# Mutations in a minibinder against an AA11 polysaccharide monooxygenase

The surface covered by the binder consisted mostly of loops, with a few strand residues and a glutamate on a helix. It belonged to AA11 family lytic polysaccharide monooxygenase A from Aspergillus fumigatus, and the 63-residue binder met it with two helices.

Target sequence: HMEMSWPYPLRSRFDPQVPEEDIDYSMTSPLNSDGSNFPCKGYQTNTPWRATAQYTAGQTYNMTITGSATHGGGSCQLSLSYDNGKTFKVIQSMEGGCPLVSKYNFKIPGDVANGQALFAWTWYNLIGNRELYMNCADVVISGGTGTPSSFESAYPDLFVANVGNGCSTVEGRETVFANPGDQVIYGGTVTPSSPAFPICH

Starting binder: MTEQERIAARMEQAVGEVIAVFYSPEGESPAGLAEKARLNALIDELERQIHAVEKEDHKRGRQ

The two are predicted to dock like this:
């Protein structure tokens, strides 16, 4: 049970500007296994937009992960959505050992689009129930050379499993994304030669 | 140690136990699967307790 603690997700207890009555204290919990609150726990549809981070394309930033149990690690992705969660495209994959490390650096690619976006962290736990953890933050991006269309054409789709969509991860096997993108961090038992697993259609 | 820290320590122990059962020779036996299910349910209960304590602590810190 882990959550993204920076950038501040929608409804996050870490965000000092979220009113007490709007805070979700269950952000460390996975999404529903039937997909009913995928993506972002639905909060992208009912939370007024407010950027919690401002990113310049081509620059390196960090994100942090906080919680009570890392479940032996697993695999994570960082992704962007320019259509308020209808599509997510991967900018970084952490294959294995995520989130045994609580802080990850990432580069915003130079060819992203500008303007409002969702920044999403997703995690597939190694040990325990087959779960998808997902938190999303409102961000604003500047200095990119692309458009939403060019970004979506150039970057891979977010891997989605464990949410009633016919794709499941396997306990004790680190997820190795078939389409991890160009920015990959390897941890746990995963190496660059590790074959993709699971394969979902 | 705060109550939040005590619950988190119990959580860490429960997660360590489910990991140990998973890797044990008996991890896929009926007894091993039942113990993993019990531990995963305990983990969910401890998470609910952490959330309740965090909510109360946060409200007090804002007042």
């Amino acid at each position: 049970h882990m959550e993204m603690s920076w950038p501040y997700p929608l409804r996050s207890r870490f965000d000092p500007q979220v009113p007490e009555e709007d805070i979700d204290y269950s952000m460390t919990s996975p999404l529903n296994s039937d997909g009913s609150n995928f993506p972002c726990k639905g909060y992208q549809t009912n939370t007024p937009w407010r950027a919690t981070a401002q990113y310049t394309a081509g620059q390196t930033y960090n994100m942090t992960i906080t919680g009570s149990a890392t479940h032996g690690g697993g695999s994570c992705q960082l992704s962007l959505s320019y259509d308020n969660g209808k599509t997510f495209k991967v900018i970084q994959s952490m294959e294995g050992g995520c989130p045994l490390v609580s802080k990850y650096n990432f580069k915003i690619p130079g060819d992203v689009a500008n303007g409002q976006a969702l920044f999403a962290w997703t995690w597939y736990n190694l040990i325990g129930n087959r779960e998808l953890y997902m938190n999303c933050a409102d961000v604003v991006i500047s200095g990119g050379t692309g458009t939403p269309s060019s970004f979506e054409s150039a970057y891979p789709d977010l891997f989605v499993a464990n949410v009633g969509n016919g794709c499941s991860t396997v306990e004790g096997r680190e997820t190795v994304f078939a389409n991890p993108g160009d920015q990959v961090i390897y941890g746990g038992t995963v190496t660059p030669s590790s074959p993709a697993f699971p394969i979902c259609h | 140690m705060t109550e939040q820290e005590r619950i988190a320590a119990r959580m860490e122990q429960a997660v360590g136990e489910v990991i140990a059962v998973f890797y044990s020779p008996e991890g896929e036996s009926p007894a091993g699967l039942a113990e993993k299910a019990r531990l995963n349910a305990l983990i969910d209960e401890l998470e609910r307790q952490i959330h309740a304590v965090e909510k109360e602590d946060h409200k007090r810190g804002r007042q």

The binder's first helix lay against target S68, A69 and I127, while its second ran from target E171 and N129, past H1 and Y25, to R13 and E20. All structures and effects came from comparing computed predictions, and none was measured. Each mutant was judged against the parent sequence, meaning the best design up to that point.

## H51N and K55Y

Predicted affinity fell sharply with H51N and K55Y, both in the second helix. Binder H51 had hydrogen-bonded to target S26, T28 and the backbone of Y25, and binder K55 had rested against that tyrosine. The mutant could not be placed reliably on the target, so no new contacts were available to explain the loss or assign it to either mutation.

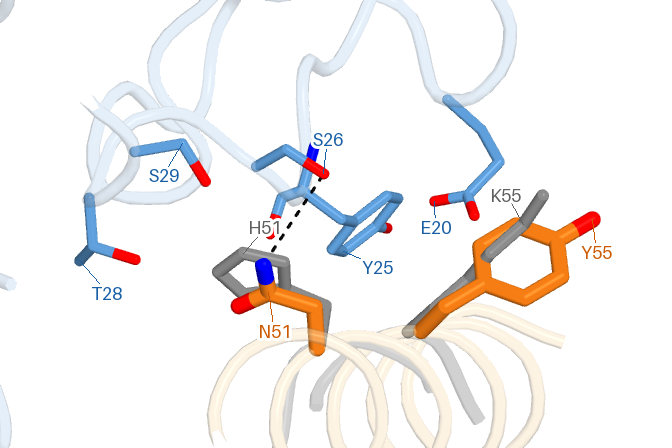
H51N and K55Y near target E20, Y25, S26, T28 and S29, with old side chains in gray, new ones in orange and target residues in blue. Only one of the repeated predictions is pictured each time, with dashes for its possible hydrogen bonds; the discussion ignores those that don't recur across predictions.

## V18M and H58I

The V18M and H58I mutant came out about level in the prediction and was not kept. In the first helix, methionine reached target I127 and G128, where valine had only grazed I127. In the second, isoleucine lay against target R13 and Y25 but gave up histidine's hydrogen bonds to E20, Y25 and the R13 backbone. A gain may have offset a loss, or both changes may have mattered little.

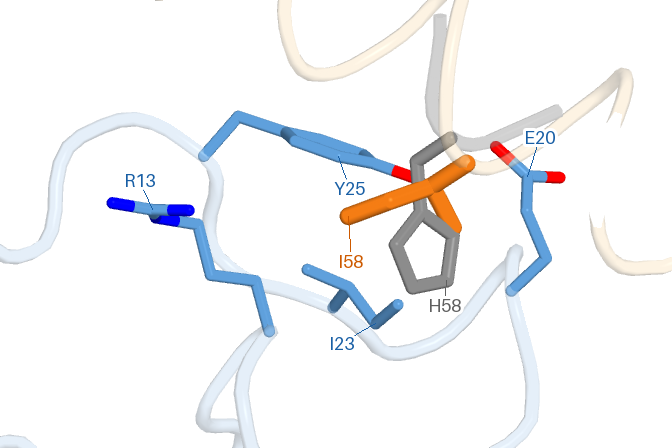
H58I beside target R13, E20, I23 and Y25.

## F22L and K59Y

With F22L and K59Y, the design was predicted to bind far worse. Binder F22, in the first helix, had touched target I127, E171 and G172, while binder K59 had met target E20 at the other end of the site. The mutant's placement was too uncertain to show what either new side chain did.

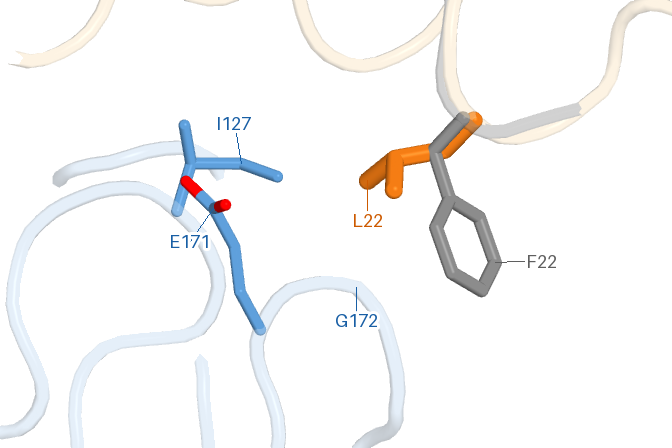
F22L with target I127, E171 and G172, the old binder overlaid on the new pose.

## I19E and H51Q

Predicted affinity increased with I19E and H51Q, and this mutant became the parent sequence. Binder E19 stayed against target I127, as isoleucine had. Binder Q51 still contacted target Y25 and S26, but its hydrogen bonds now went to T28 and S29. Binder D44 also gained a hydrogen bond to target H1. Glutamine reaches farther than asparagine and bends more freely than histidine, which may have suited this polar loop, although neither mutation was tested alone.

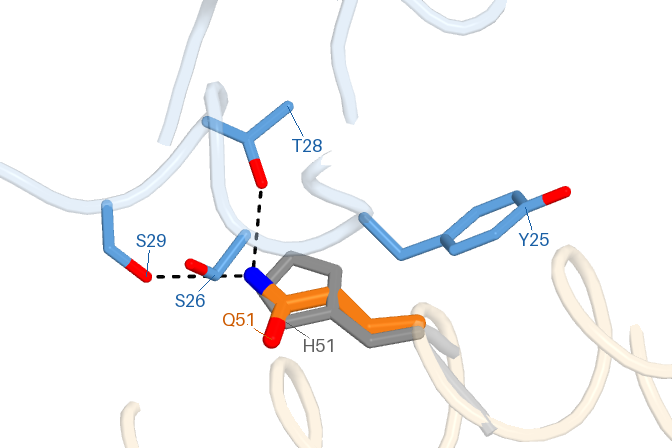
H51Q among target Y25, S26, T28 and S29.

## E47Q

E47Q alone had a strongly negative predicted effect. Midway along the second helix, glutamine preserved glutamate's contact with target H1 and its hydrogen bonds to T28 and S68. Elsewhere, binder D44 lost its bond to target H1 and binder F22 left target I127, while binder E12 gained bonds to target T70. The unchanged local contacts did not explain the drop, which suggested that the negative charge itself mattered.

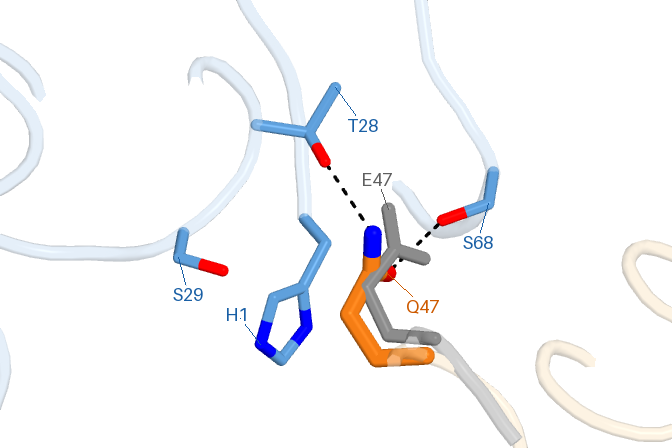
E47Q with target H1, T28, S29 and S68.

## D44Q and I50N

The second-helix pair D44Q and I50N came out behind in the prediction. Glutamine removed a negative charge near target E131, but it also lost the hydrogen bond to target H1 and only skimmed the surface. Binder position 50 had little contact with target S68 before or after. The lost bond or asparagine's poor fit to a helix could have outweighed any relief from repulsion.

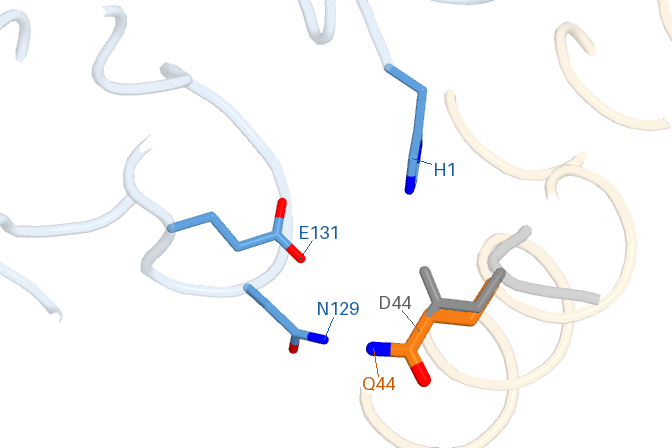
D44Q near target H1, N129 and E131.

## M11L and R62A

M11L with R62A brought a large decrease in predicted affinity. Leucine kept methionine's contacts with target S68 and A69. Near the binder's C-terminus, however, alanine lost arginine's salt bridge to target E20 and its hydrogen bond to the backbone of target V18. This was the more visible loss, but leucine may have contributed, and binder D44 also stopped bonding to target H1.

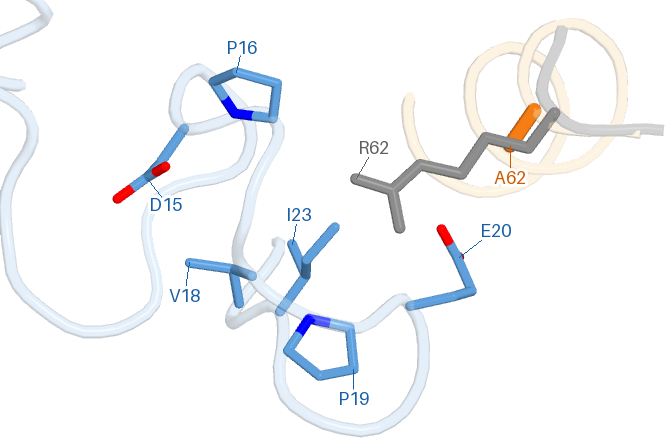
R62A alongside target D15, P16, V18, P19, E20 and I23.

## M11Q and K59R

The M11Q and K59R mutant was predicted to bind better, and both mutations were carried forward. Where methionine had simply rested on the target's strand, binder Q11 formed a hydrogen bond to target S68. Binder R59 lay against target E20 much as lysine had. An amide is a natural partner for serine, so the new bond offered a plausible explanation, though this pair alone could not establish it.

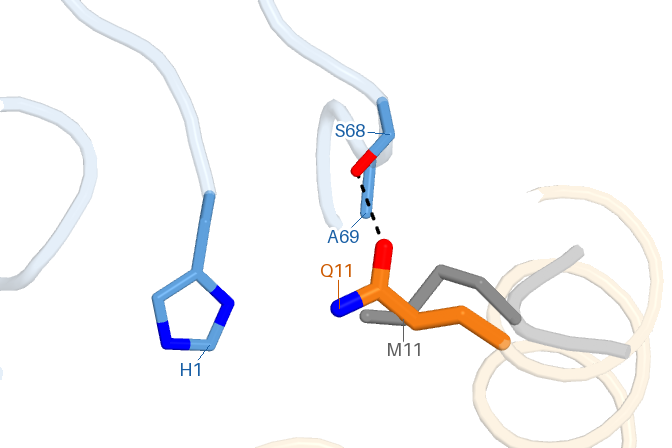
M11Q facing target H1, S68 and A69.

## I43Y

Predicted affinity fell steeply with I43Y. In the second helix, isoleucine had hardly reached target H1 and H71. Tyrosine pressed against both and against target A69, and it hydrogen-bonded to target S68 and the H1 backbone. Meanwhile, binder Q11, V15 and V18 lost their respective interactions with target S68, H71 and I127. The large ring apparently made its contacts at the expense of the first helix.

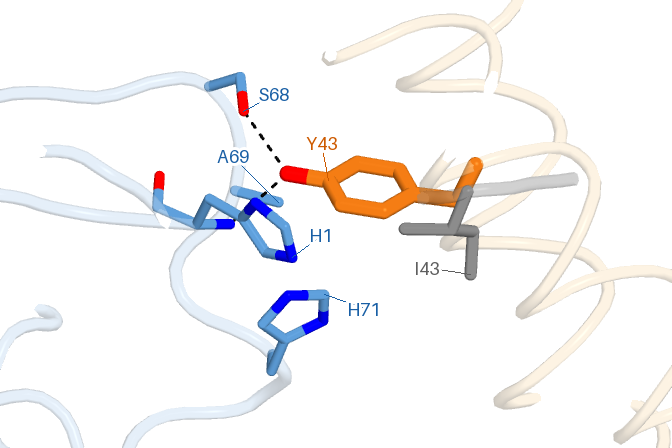
I43Y among target H1, S68, A69 and H71.

## R59K

Restoring lysine through R59K left predicted affinity essentially unchanged, so the parent sequence retained arginine. Both long, positively charged side chains lay against target E20. Their equivalence pointed to M11Q as the source of the earlier gain from M11Q and K59R.

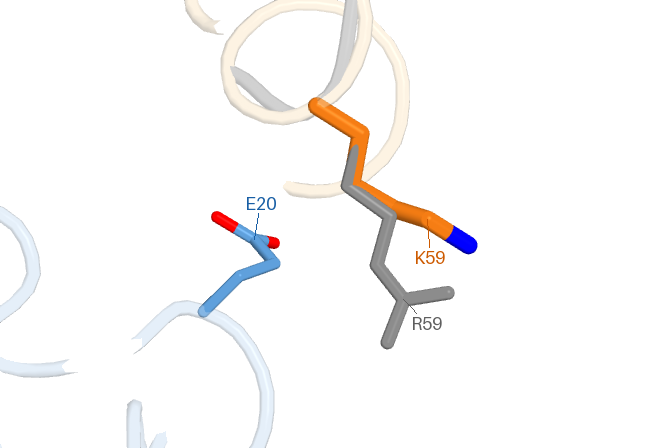
R59K next to target E20.

## E54I

E54I came out slightly ahead in the prediction and joined the parent sequence. In the second helix, glutamate had touched target R13 and Y25 and formed a salt bridge with the arginine. Isoleucine kept both neighbours without the bridge. Exposed salt bridges often contribute little because water competes for their charges, and a nonpolar side chain may have sat a little better against the tyrosine ring and arginine stem.

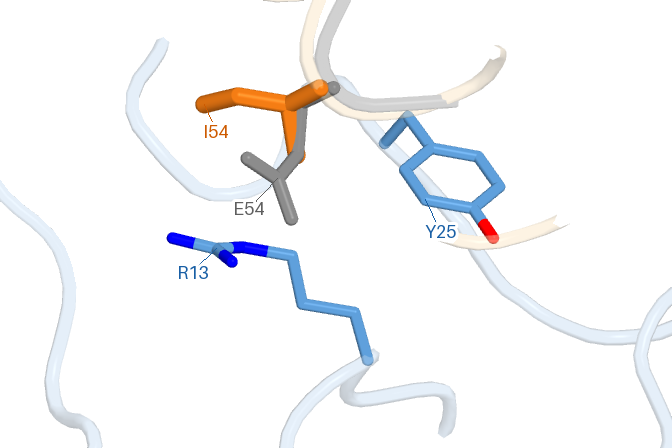
E54I with target R13 and Y25.

## Q11L and V18Y

The predicted effect of Q11L with V18Y was negative. Leucine could not keep the hydrogen bond to target S68 and lost touch with A69. Binder Y18 covered target I127 and G128 and bonded to E171, but binder E19 lost contact with target I127. The missing serine bond, crowding by the ring, or both could have accounted for the result.

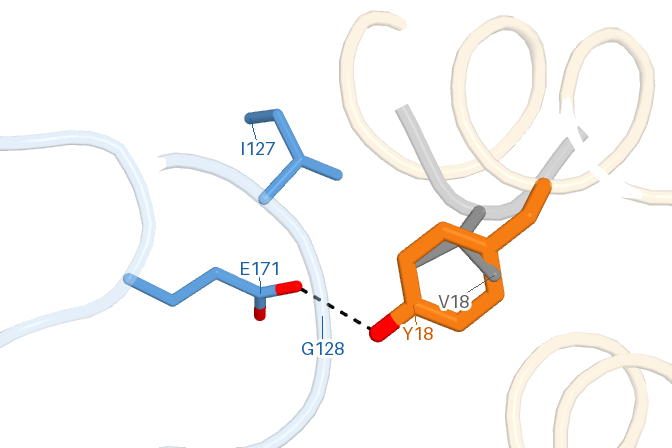
Binder V18Y near target I127, G128 and E171.

## N40Y

Predicted affinity decreased with N40Y in the second helix. Both side chains sat against target G128 and N129, but tyrosine traded the hydrogen bond to N129 for one to target E171. Binder V15 also lost contact with target H71. The short amide probably matched this loop better than a bulky ring did.

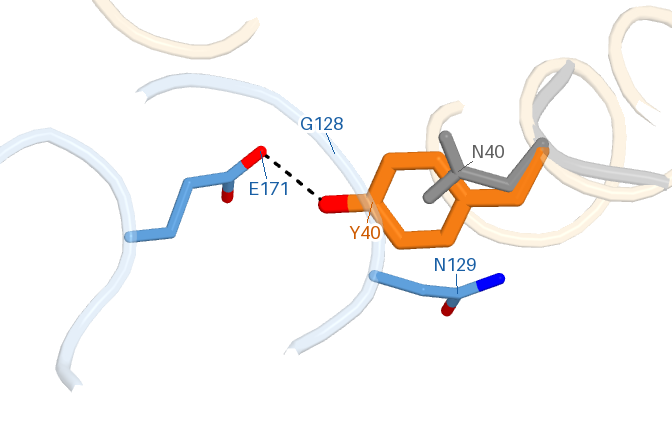
N40Y beside target G128, N129 and E171.

## Q11H and N40Q

Combining Q11H and N40Q put the mutant far behind in the prediction. Histidine touched target S68 without hydrogen-bonding to it, and binder Q40 bonded to the backbone of target N129. Binder V15, V18 and D44 also lost interactions with target H71, I127 and H1, respectively. Both replacements were polar, so length and geometry seemed to matter beyond polarity, though their separate effects remained unknown.

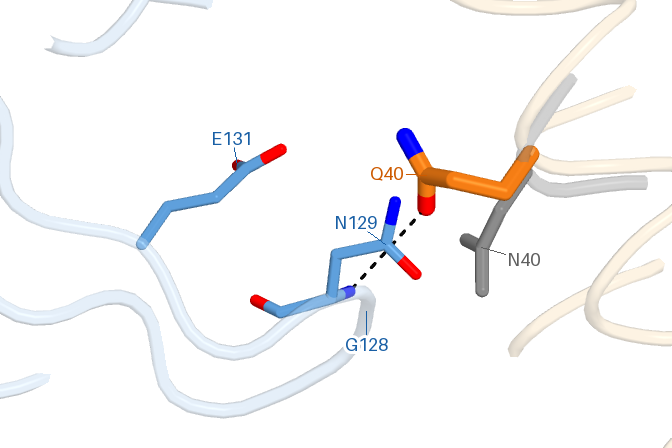
N40Q with target G128, N129 and E131.

## F22L

With F22L on its own, predicted affinity rose, and the mutant became the parent sequence. Leucine retained contact with target E171 while giving up I127 and G172, and binder V15 now reached target I127. The smaller side chain may have let the first helix settle more favorably. The earlier loss with F22L and K59Y therefore probably reflected the tyrosine, the combination or the different parent sequence.

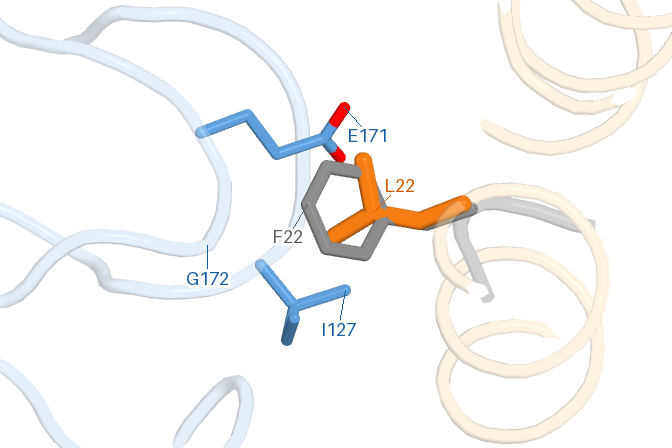
F22L near target I127, E171 and G172.

## D44Y and E47W

The D44Y and E47W mutant was predicted to bind much worse. Both rings touched target H1. Tryptophan also reached target S26 and S29 and kept a hydrogen bond to T28, but lost the one to S68. Binder Q51 no longer rested against target Y25 and S26, suggesting crowding. As with E47Q, removing the charge at binder position 47 accompanied a large drop, although D44Y may have shared the responsibility.

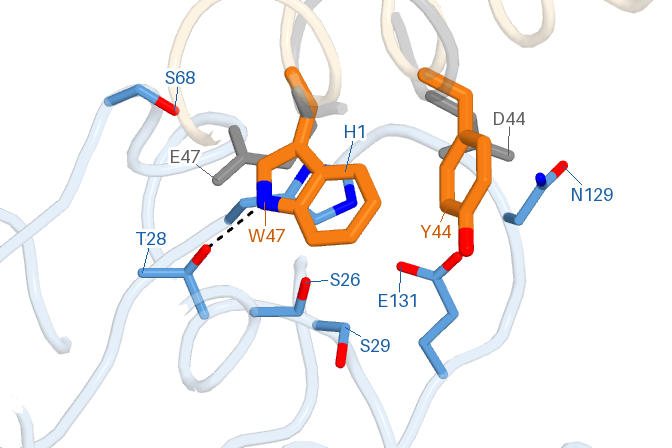
E47W and D44Y with target H1, S26, T28, S29, S68, N129 and E131.

## The resulting design

The highest-ranked design carried M11Q, I19E, F22L, H51Q, E54I and K59R. It was predicted to bind far better than the starting binder, and its interface was modelled with confidence.

Final binder: MTEQERIAARQEQAVGEVEAVLYSPEGESPAGLAEKARLNALIDELERQIQAVIKEDHRRGRQ

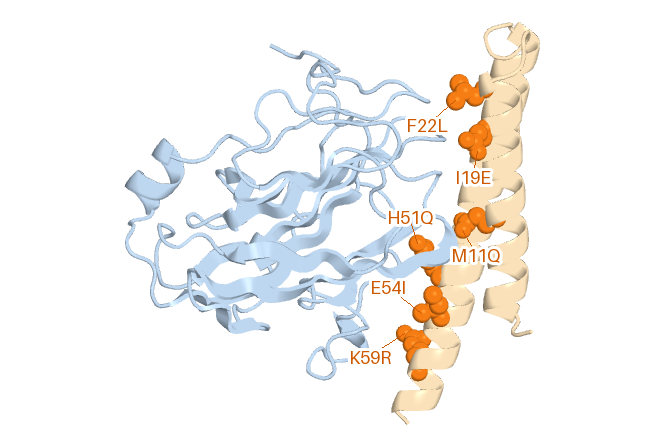
The whole final complex, with the target in pale blue, the binder in pale orange and side chains that differ from the start as orange spheres.

## What the predictions favored on this surface

At the centre of the site, the predictions favored well-matched polar side chains: binder E47 against target H1, T28 and S68, binder Q11 at target S68, and binder N40 at target N129. Binder Q51, bonded to target T28 and S29, was favored together with binder E19.

Toward the edges, medium-sized nonpolar residues did well, with binder L22 near target E171 and, by a slight margin, binder I54 against target R13 and Y25. Either lysine or arginine served at binder position 59 beside target E20. Binder R62, bonded to the backbone of the adjoining target loop, appeared worth keeping, though that evidence came from a double mutant.

The predictions argued against neutralizing binder E47 and against placing tyrosine at binder position 40 or 43. Those rings made new contacts with the target, but existing ones were lost and predicted affinity fell.